The target was a cyclic nucleotide-binding domain-containing protein from Spirochaetota.

Target sequence: MVDTGTLQAYSLFGGLTVEQIDLIRPLMGTAVFNSGEAIIREGDPNDSIYFIVEGRVEVTRCGVLIVELPEGQTFGEMELLDVMPSVATVTASLPVRLVIISNKCVRTMYSRDPKVFGIMMMNLARDLSRRLRRMDEMACAASENPVGFLRHPAETQTVQSLD

Starting minibinder sequence: MSEEARAFLEGMAEVIRVMRRRRGSLESSEEPSEIMKLFAESVEKYGFEELKKLLSEEDLKFFKRLAKR

Predicted starting complex, target first:
Amino acid sequence: MVDTGTLQAYSLFGGLTVEQIDLIRPLMGTAVFNSGEAIIREGDPNDSIYFIVEGRVEVTRCGVLIVELPEGQTFGEMELLDVMPSVATVTASLPVRLVIISNKCVRTMYSRDPKVFGIMMMNLARDLSRRLRRMDEMACAASENPVGFLRHPAETQTVQSLD
Amino acid sequence: MSEEARAFLEGMAEVIRVMRRRRGSLESSEEPSEIMKLFAESVEKYGFEELKKLLSEEDLKFFKRLAKR
């Protein structure tokens, strides 16, 4: 299990005390994936939020890279929030260690401490808002000089000139 | 209202706002997600008036639609 002090340093756990994180840490799952392994496949159901403790993942749709997510980022939350099939495939691009927050974990967390749940929901929402803002910036830049541009959001990547 | 209730409702409101901004479609699953069920339960527990103070009319309408579906 990932150390509490390490978790506290990430935005998802911001504003939580060590005691609060220790209360919820046993409710969370963990998993490790090797480079190249799919964590979520496009079209499949997903009942968990994944938080990257170590490594990196790639998010693709129809084979097109949308964004890479480094440690400290979450994925899978939109399917859990809206109960929809995954719209993208998430693949480990490096060996990755994940913390998993399932539907059951979410309900138990709420039952034990609604304040902790609320703070985590606020942190998650703020992370998503920042990601959406970044995607809007990329879409704006692509519309100025499109060259075969596909309308897929991408995090700050400088390796493709098509942006 | 307790500090726990306020923190919960503020977090809930922020998620609702972001979901509305992110979502490009009105369609979602026929059943509410587990998180939306928890949000609906909390409104019954903590009162609708406090949530109304935190959300715009559009965000509130969006939440009601998700909680019923």
């Amino acid at each position: 299990m990932v150390d509490t002090g390490t978790l506290q340093a990430y935005s998802l756990f911001g504003g939580l005390t060590v005691e609060q994180i220790d209360l919820i840490r046993p409710l969370m799952g963990t998993a490790v994936f090797n480079s190249g392994e799919a964590i979520i496949r496009e079209g499949d159901p997903n009942d968990s939020i994944y938080f990257i403790v170590e490594g990196r993942v790639e998010v693709t749709r129809c084979g097109v890279l949308i964004v890479e997510l480094p440690e400290g980022q979450t994925f899978g939350e939109m399917e859990l929030l809206d109960v929809m099939p995954s719209v993208a495939t998430v693949t480990a691009s490096l060996p990755v260690r994940l913390v998993i927050i399932s539907n059951k974990c979410v309900r138990t967390m709420y039952s034990r401490d609604p304040k902790v749940f609320g703070i985590m929901m606020m942190n998650l929402a703020r992370d998503l808002s920042r990601r959406l803002r970044r995607m809007d910036e990329m879409a704006c830049a692509a519309s100025e000089n499109p060259v075969g541009f596909l309308r897929h959001p991408a995090e700050t990547q400088t390796v493709q000139s098509l942006d | 209202m307790s500090e726990e209730a306020r923190a919960f409702l503020e977090g809930m409101a922020e998620v609702i706002r972001v979901m509305r901004r992110r979502r490009g479609s009105l369609e979602s699953s026929e059943e509410p997600s587990e998180i939306m069920k928890l949000f609906a339960e909390s409104v019954e527990k903590y009162g609708f008036e406090e949530l109304k103070k935190l959300l715009s009319e559009e965000d509130l309408k969006f939440f009601k639609r998700l909680a019923k579906r």

All structures and binding outcomes described here were computed, not measured.

M19L on the binder was a probable wash for binding. Met19, in helix 1, had rested against the target's Leu81 and Asp82, and the shorter leucine kept only Leu81. Meanwhile, binder Arg23 gained a salt bridge to target Asp82, and binder Arg22 lost touch with target Leu132. These shifts may have offset one another, and the starting design remained the running best.

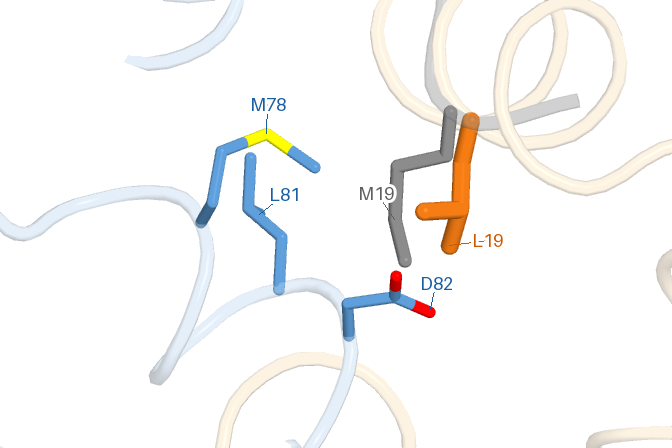
M19L near the target's Met78, Leu81 and Asp82, with the old side chain gray, the new one orange and target residues blue. Here and below, any dashes link polar atoms that lie close in one sampled model; some don't hold up in repeat predictions, and the text doesn't count them.

The V15S+E27N design was compared with the running best, and its predicted binding was worse. Val15, in binder helix 1, had sat against the target's Leu81 and Met121, while Glu27, in the binder's loop, had no consistent partner. The variant could not be placed reliably on the target. Putting polar serine against hydrophobic side chains seemed the likelier cause, but the mutations were not separated. Neither was kept.

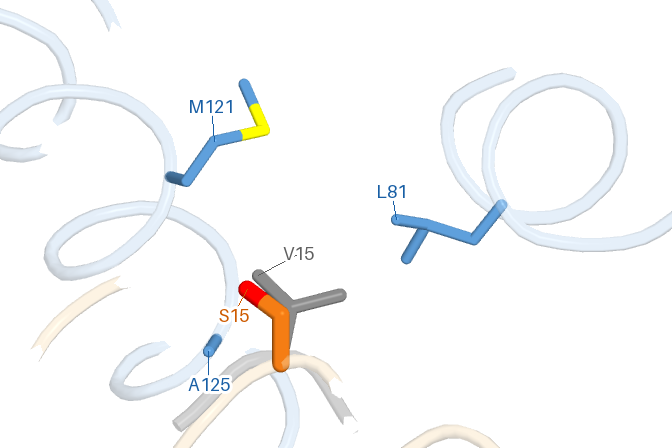
V15S with the target's Leu81, Met121 and Ala125.

Once E27A+E41I was made, the modelled interaction stayed about as strong as in the running best. Binder position 27 still had no lasting contact. In helix 2, Glu41 gave up its salt bridge to target Arg107, and isoleucine only grazed target Tyr110. New polar contacts may have compensated: binder Arg23 and Ser28 engaged target Asp82, and binder Ser42 hydrogen-bonded to Tyr110. The pair was not carried forward.

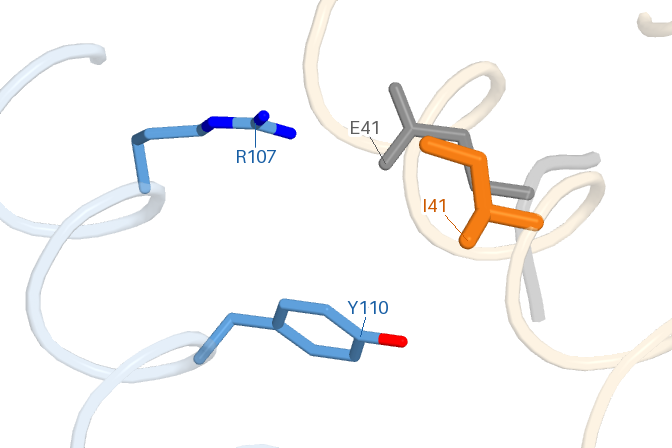
E41I with the target's Arg107 and Tyr110.

In predicted binding, A7I+L26E made the binder superior to the running best. Ile7, in binder helix 1, lay against target Lys115 as alanine had, while loop position 26 had no stable contact before or after. Elsewhere, binder Glu14 met target Met122, binder Arg23 formed a salt bridge with target Asp82, and binder Ser29 hydrogen-bonded to the backbone of target Val83. Isoleucine may have covered more of the lysine's hydrocarbon stem, though neither mutation could be credited alone. Both entered the running best.

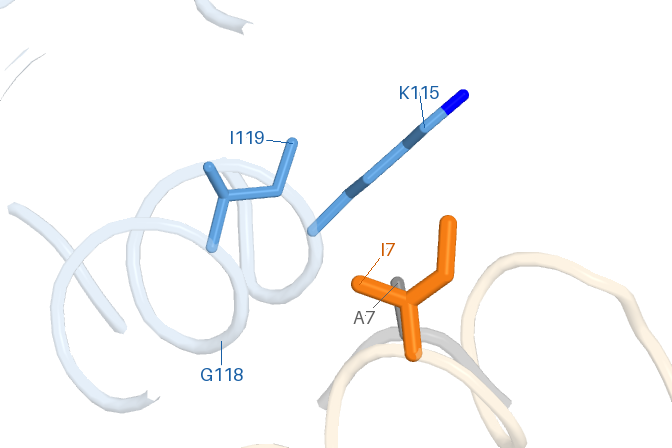
A7I with the target's Lys115, Gly118 and Ile119.

R23Y+E41N brought a large predicted impairment. Arg23, in binder helix 1, had lain along the target's Met78 and Met84 while pairing with its Asp82, and binder Glu41 had paired with target Arg107. No dependable bound arrangement emerged for the variant. Removing charged partners on both helices may have been too costly, but each mutation's share was unknown, and both were dropped.

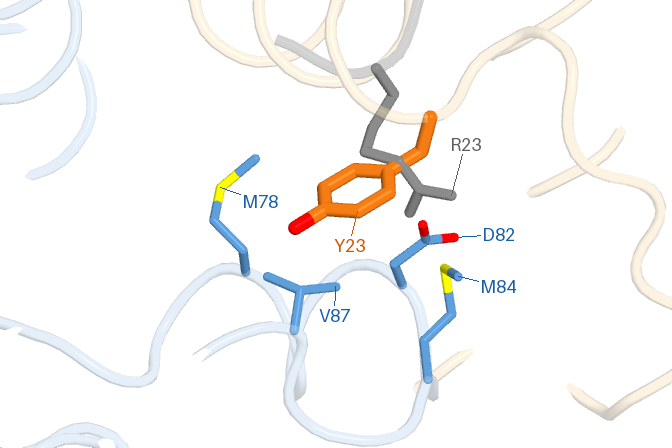
R23Y with the target's Met78, Asp82, Met84 and Val87.

Set against the running best, the R21E design was predicted to bind worse. Arg21, in binder helix 1, had hydrogen-bonded to target Ser129, whereas glutamate found no regular partner. Binder Glu14 also lost target Met122, despite gains at other positions. The shorter, oppositely charged side chain probably could not reproduce arginine's reach and hydrogen-bond donation, and Arg21 stayed.

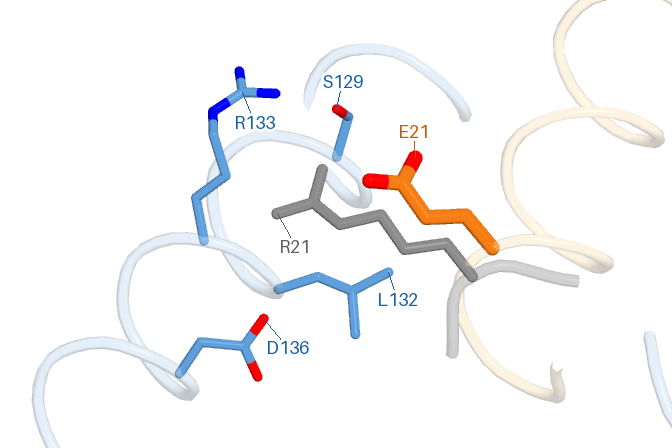
R21E with the target's Ser129, Leu132, Arg133 and Asp136.

With E4I in place, the computed interaction was undermined. Glu4, early in binder helix 1, had touched the target's Pro114 and Lys115, and isoleucine retained only Lys115. Removing a negative charge near that lysine may have cost some attraction, even without a direct salt bridge. The mutation was set aside.

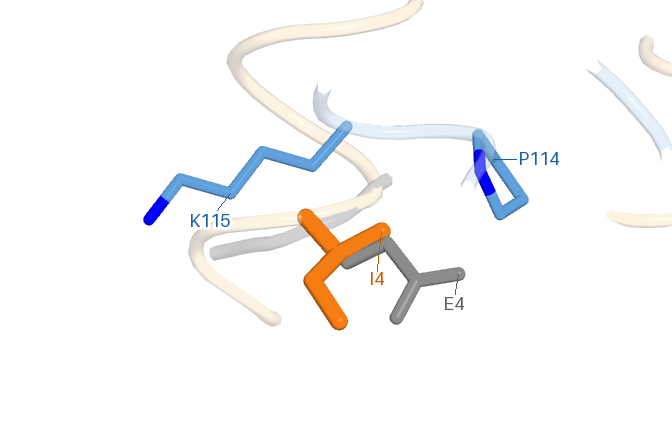
E4I with the target's Pro114 and Lys115.

For binding the target, E4K was expected to leave the binder inferior to the running best. The new lysine still touched target Lys115, but brought like charges together and lacked glutamate's contact with target Pro114. Binder Glu14 lost target Met122 as well. Repulsion was a plausible contributor, and Glu4 was retained.

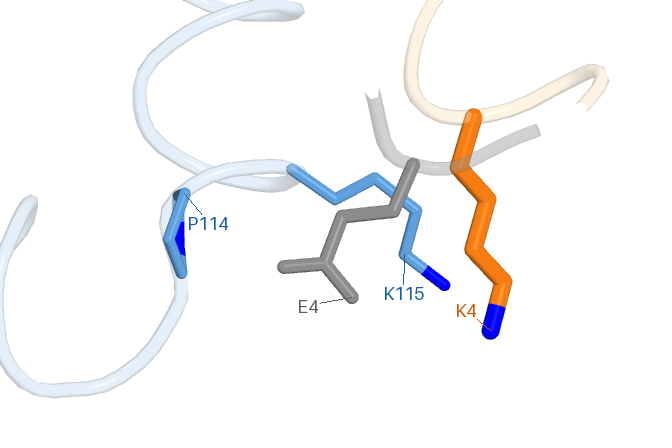
E4K with the target's Pro114 and Lys115.

E10L+E34R amounted to a severe impairment in the predictions. Glu10, in binder helix 1, had only brushed target Met122. Glu34, at the start of binder helix 2, had leaned on the target's Asn103 and formed a salt bridge with its Arg107. The variant's placement was uncertain, so its contacts could not be read. Reversing the charge beside Arg107 was the stronger suspect, although E10L may have contributed. Neither went forward.

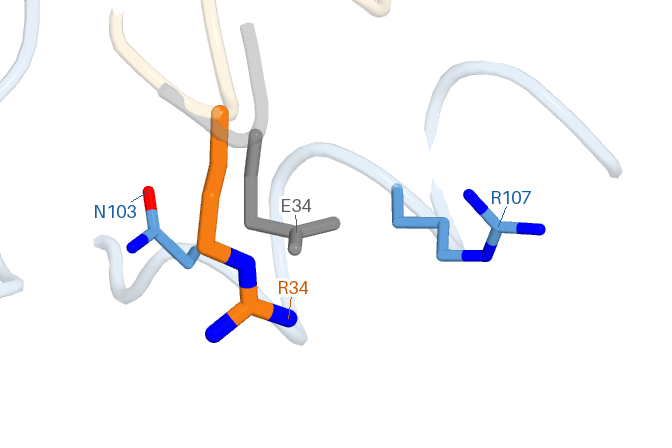
E34R with the target's Asn103 and Arg107.

The L38I design was weighed against the running best, and its computed binding was better. In binder helix 2, isoleucine met the same target residues as leucine: Val106, Arg107, Tyr110 and Phe117. The gains lay elsewhere, with binder Val18, Arg23 and Ile35 settling against target Ser129, Asp82 and Met121, respectively. Moving the side chain's branch closer to the backbone may have seated the helices more snugly while preserving the hydrophobic contact. L38I joined the running best.

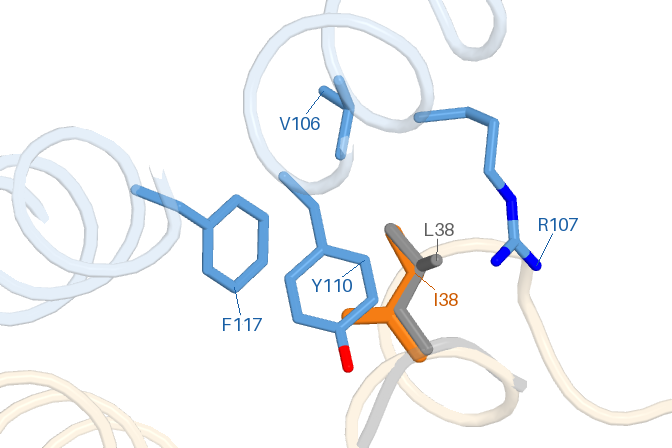
L38I with the target's Val106, Arg107, Tyr110 and Phe117.

Once F8W was introduced, the predicted interaction was greatly weakened. Phe8, in binder helix 1, had nestled among the target's Tyr110, Pro114 and Phe117. Tryptophan kept the aromatic neighbours but traded Pro114 for target Gly118, while binder Glu14 and Phe39 lost target Met122 and Met121, respectively. The larger ring probably fitted poorly and disturbed the surrounding packing. Phe8 stayed.

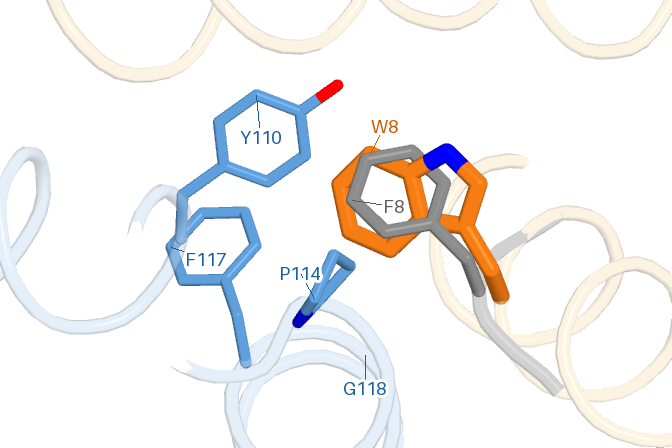
F8W with the target's Tyr110, Pro114, Phe117 and Gly118.

In modelled binding, E4I, now tried alongside Ile38, made the binder inferior to the running best. Here binder Glu4 had touched only target Pro114, and isoleucine also reached target Lys115. The contacts therefore did not explain the decline, though loss of the negative charge again could have. The mutation was discarded.

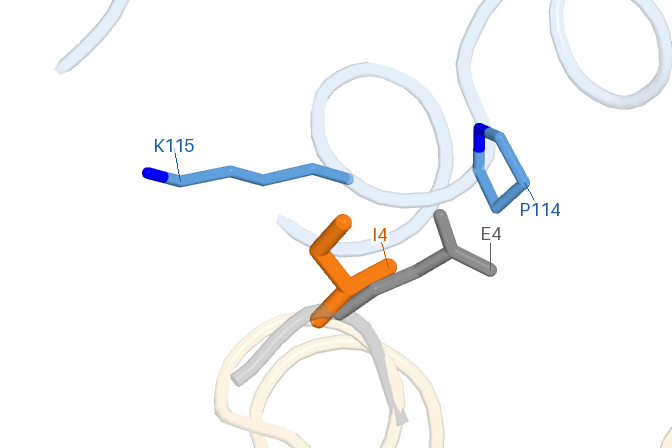
E4I beside the target's Pro114 and Lys115.

E34W was a major predicted setback for binding. Tryptophan still lay against target Arg107, but lost glutamate's salt bridge to it and the contact with target Asn103. Binder Glu4, Arg22 and Ser33 also lost packing contacts. This single mutation suggested that a bulky neutral ring could not replace the charge pairing at binder position 34, and glutamate remained.

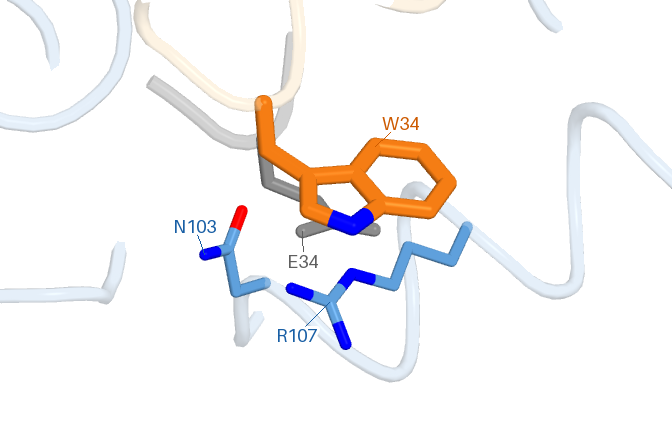
E34W with the target's Asn103 and Arg107.

Compared with the running best, the E41D design was computed to bind worse. Aspartate preserved the salt bridge to target Arg107, while binder Val18 lost target Ser129. Holding that bridge with a shorter side chain may have shifted the binder. That reading was tentative, but it fitted the earlier E27A+E41I design, which had abandoned the bridge at no evident cost. E41D was not kept.

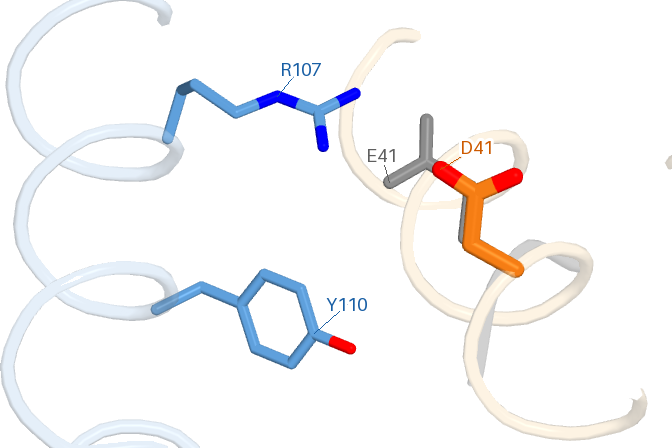
E41D with the target's Arg107 and Tyr110.

After G11F was made, the modelled interaction was severely undermined. Gly11, in binder helix 1, had made only glancing contact with the target's Gly118, Met121 and Met122, and the variant had no trustworthy bound structure. Glycine probably let the helix approach so closely that a phenyl ring had no room, so it seemed that sparse contacts need not mean free space. Gly11 was retained.

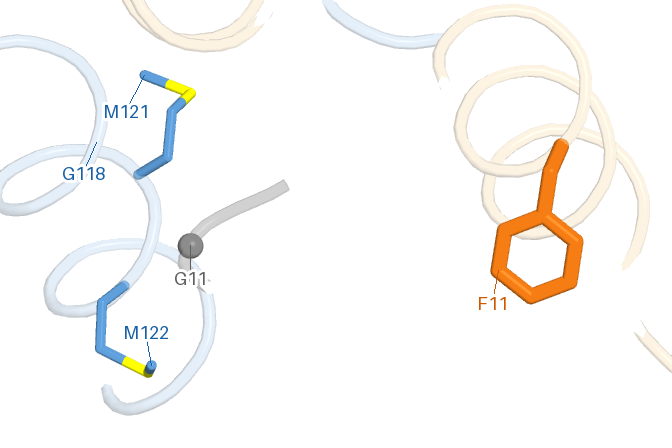
G11F laid onto the earlier design's pose, with the target's Gly118, Met121 and Met122.

In terms of expected binding, R23F made the binder superior to the running best. Binder Arg23 had touched target Asp82 and formed a salt bridge with it, whereas phenylalanine settled against the target's Met78 and Met84. Flexible, sulfur-containing methionines suit aromatic rings, and this packing probably outweighed the lost bridge. R23F was kept. The contrast with R23Y+E41N could have reflected tyrosine's hydroxyl, the accompanying mutation or the different background.

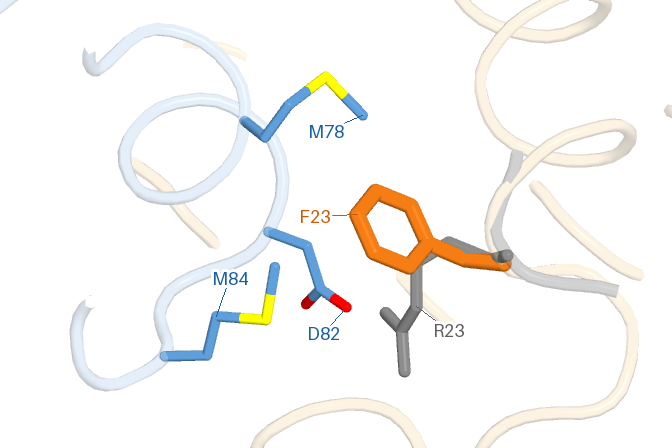
R23F with the target's Met78, Asp82 and Met84.

The best design overall carried A7I+L26E+L38I+R23F. It was predicted to bind far better than the start, with a confidently modelled interface.

Final sequence: MSEEARIFLEGMAEVIRVMRRRFGSEESSEEPSEIMKIFAESVEKYGFEELKKLLSEEDLKFFKRLAKR

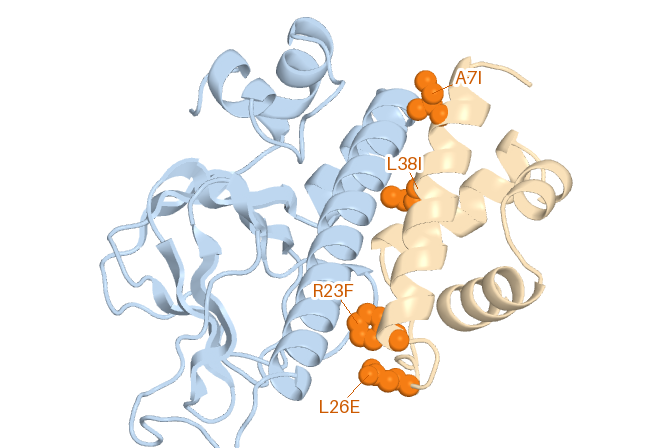
The whole final complex, with the target pale blue, the binder pale orange and side chains that differ from the start as orange spheres.

For this target, the predictions favored closely fitted hydrophobic side chains: binder Phe8 and Ile38 against target Tyr110 and Phe117, and binder Phe23 against target Met78 and Met84. The binder's Val15, Val18, Met19, Ile35 and Phe39 extended that nonpolar face over the target's Leu81, Met121, Ala125 and their neighbours, with leucine tolerated in place of Met19. Binder Ile7 and Glu26 were supported only as a pair.

Around this core, the predictions favored glutamate at binder position 34 facing target Arg107, glutamate at position 4 near target Lys115, and arginine over glutamate at position 21. At binder position 41, glutamate was preferred to aspartate, although its salt bridge appeared dispensable in one design. The predictions argued against extra bulk at binder positions 8 and 11, against removing the acids at 4 and 34, and, less certainly, against a small polar residue at 15.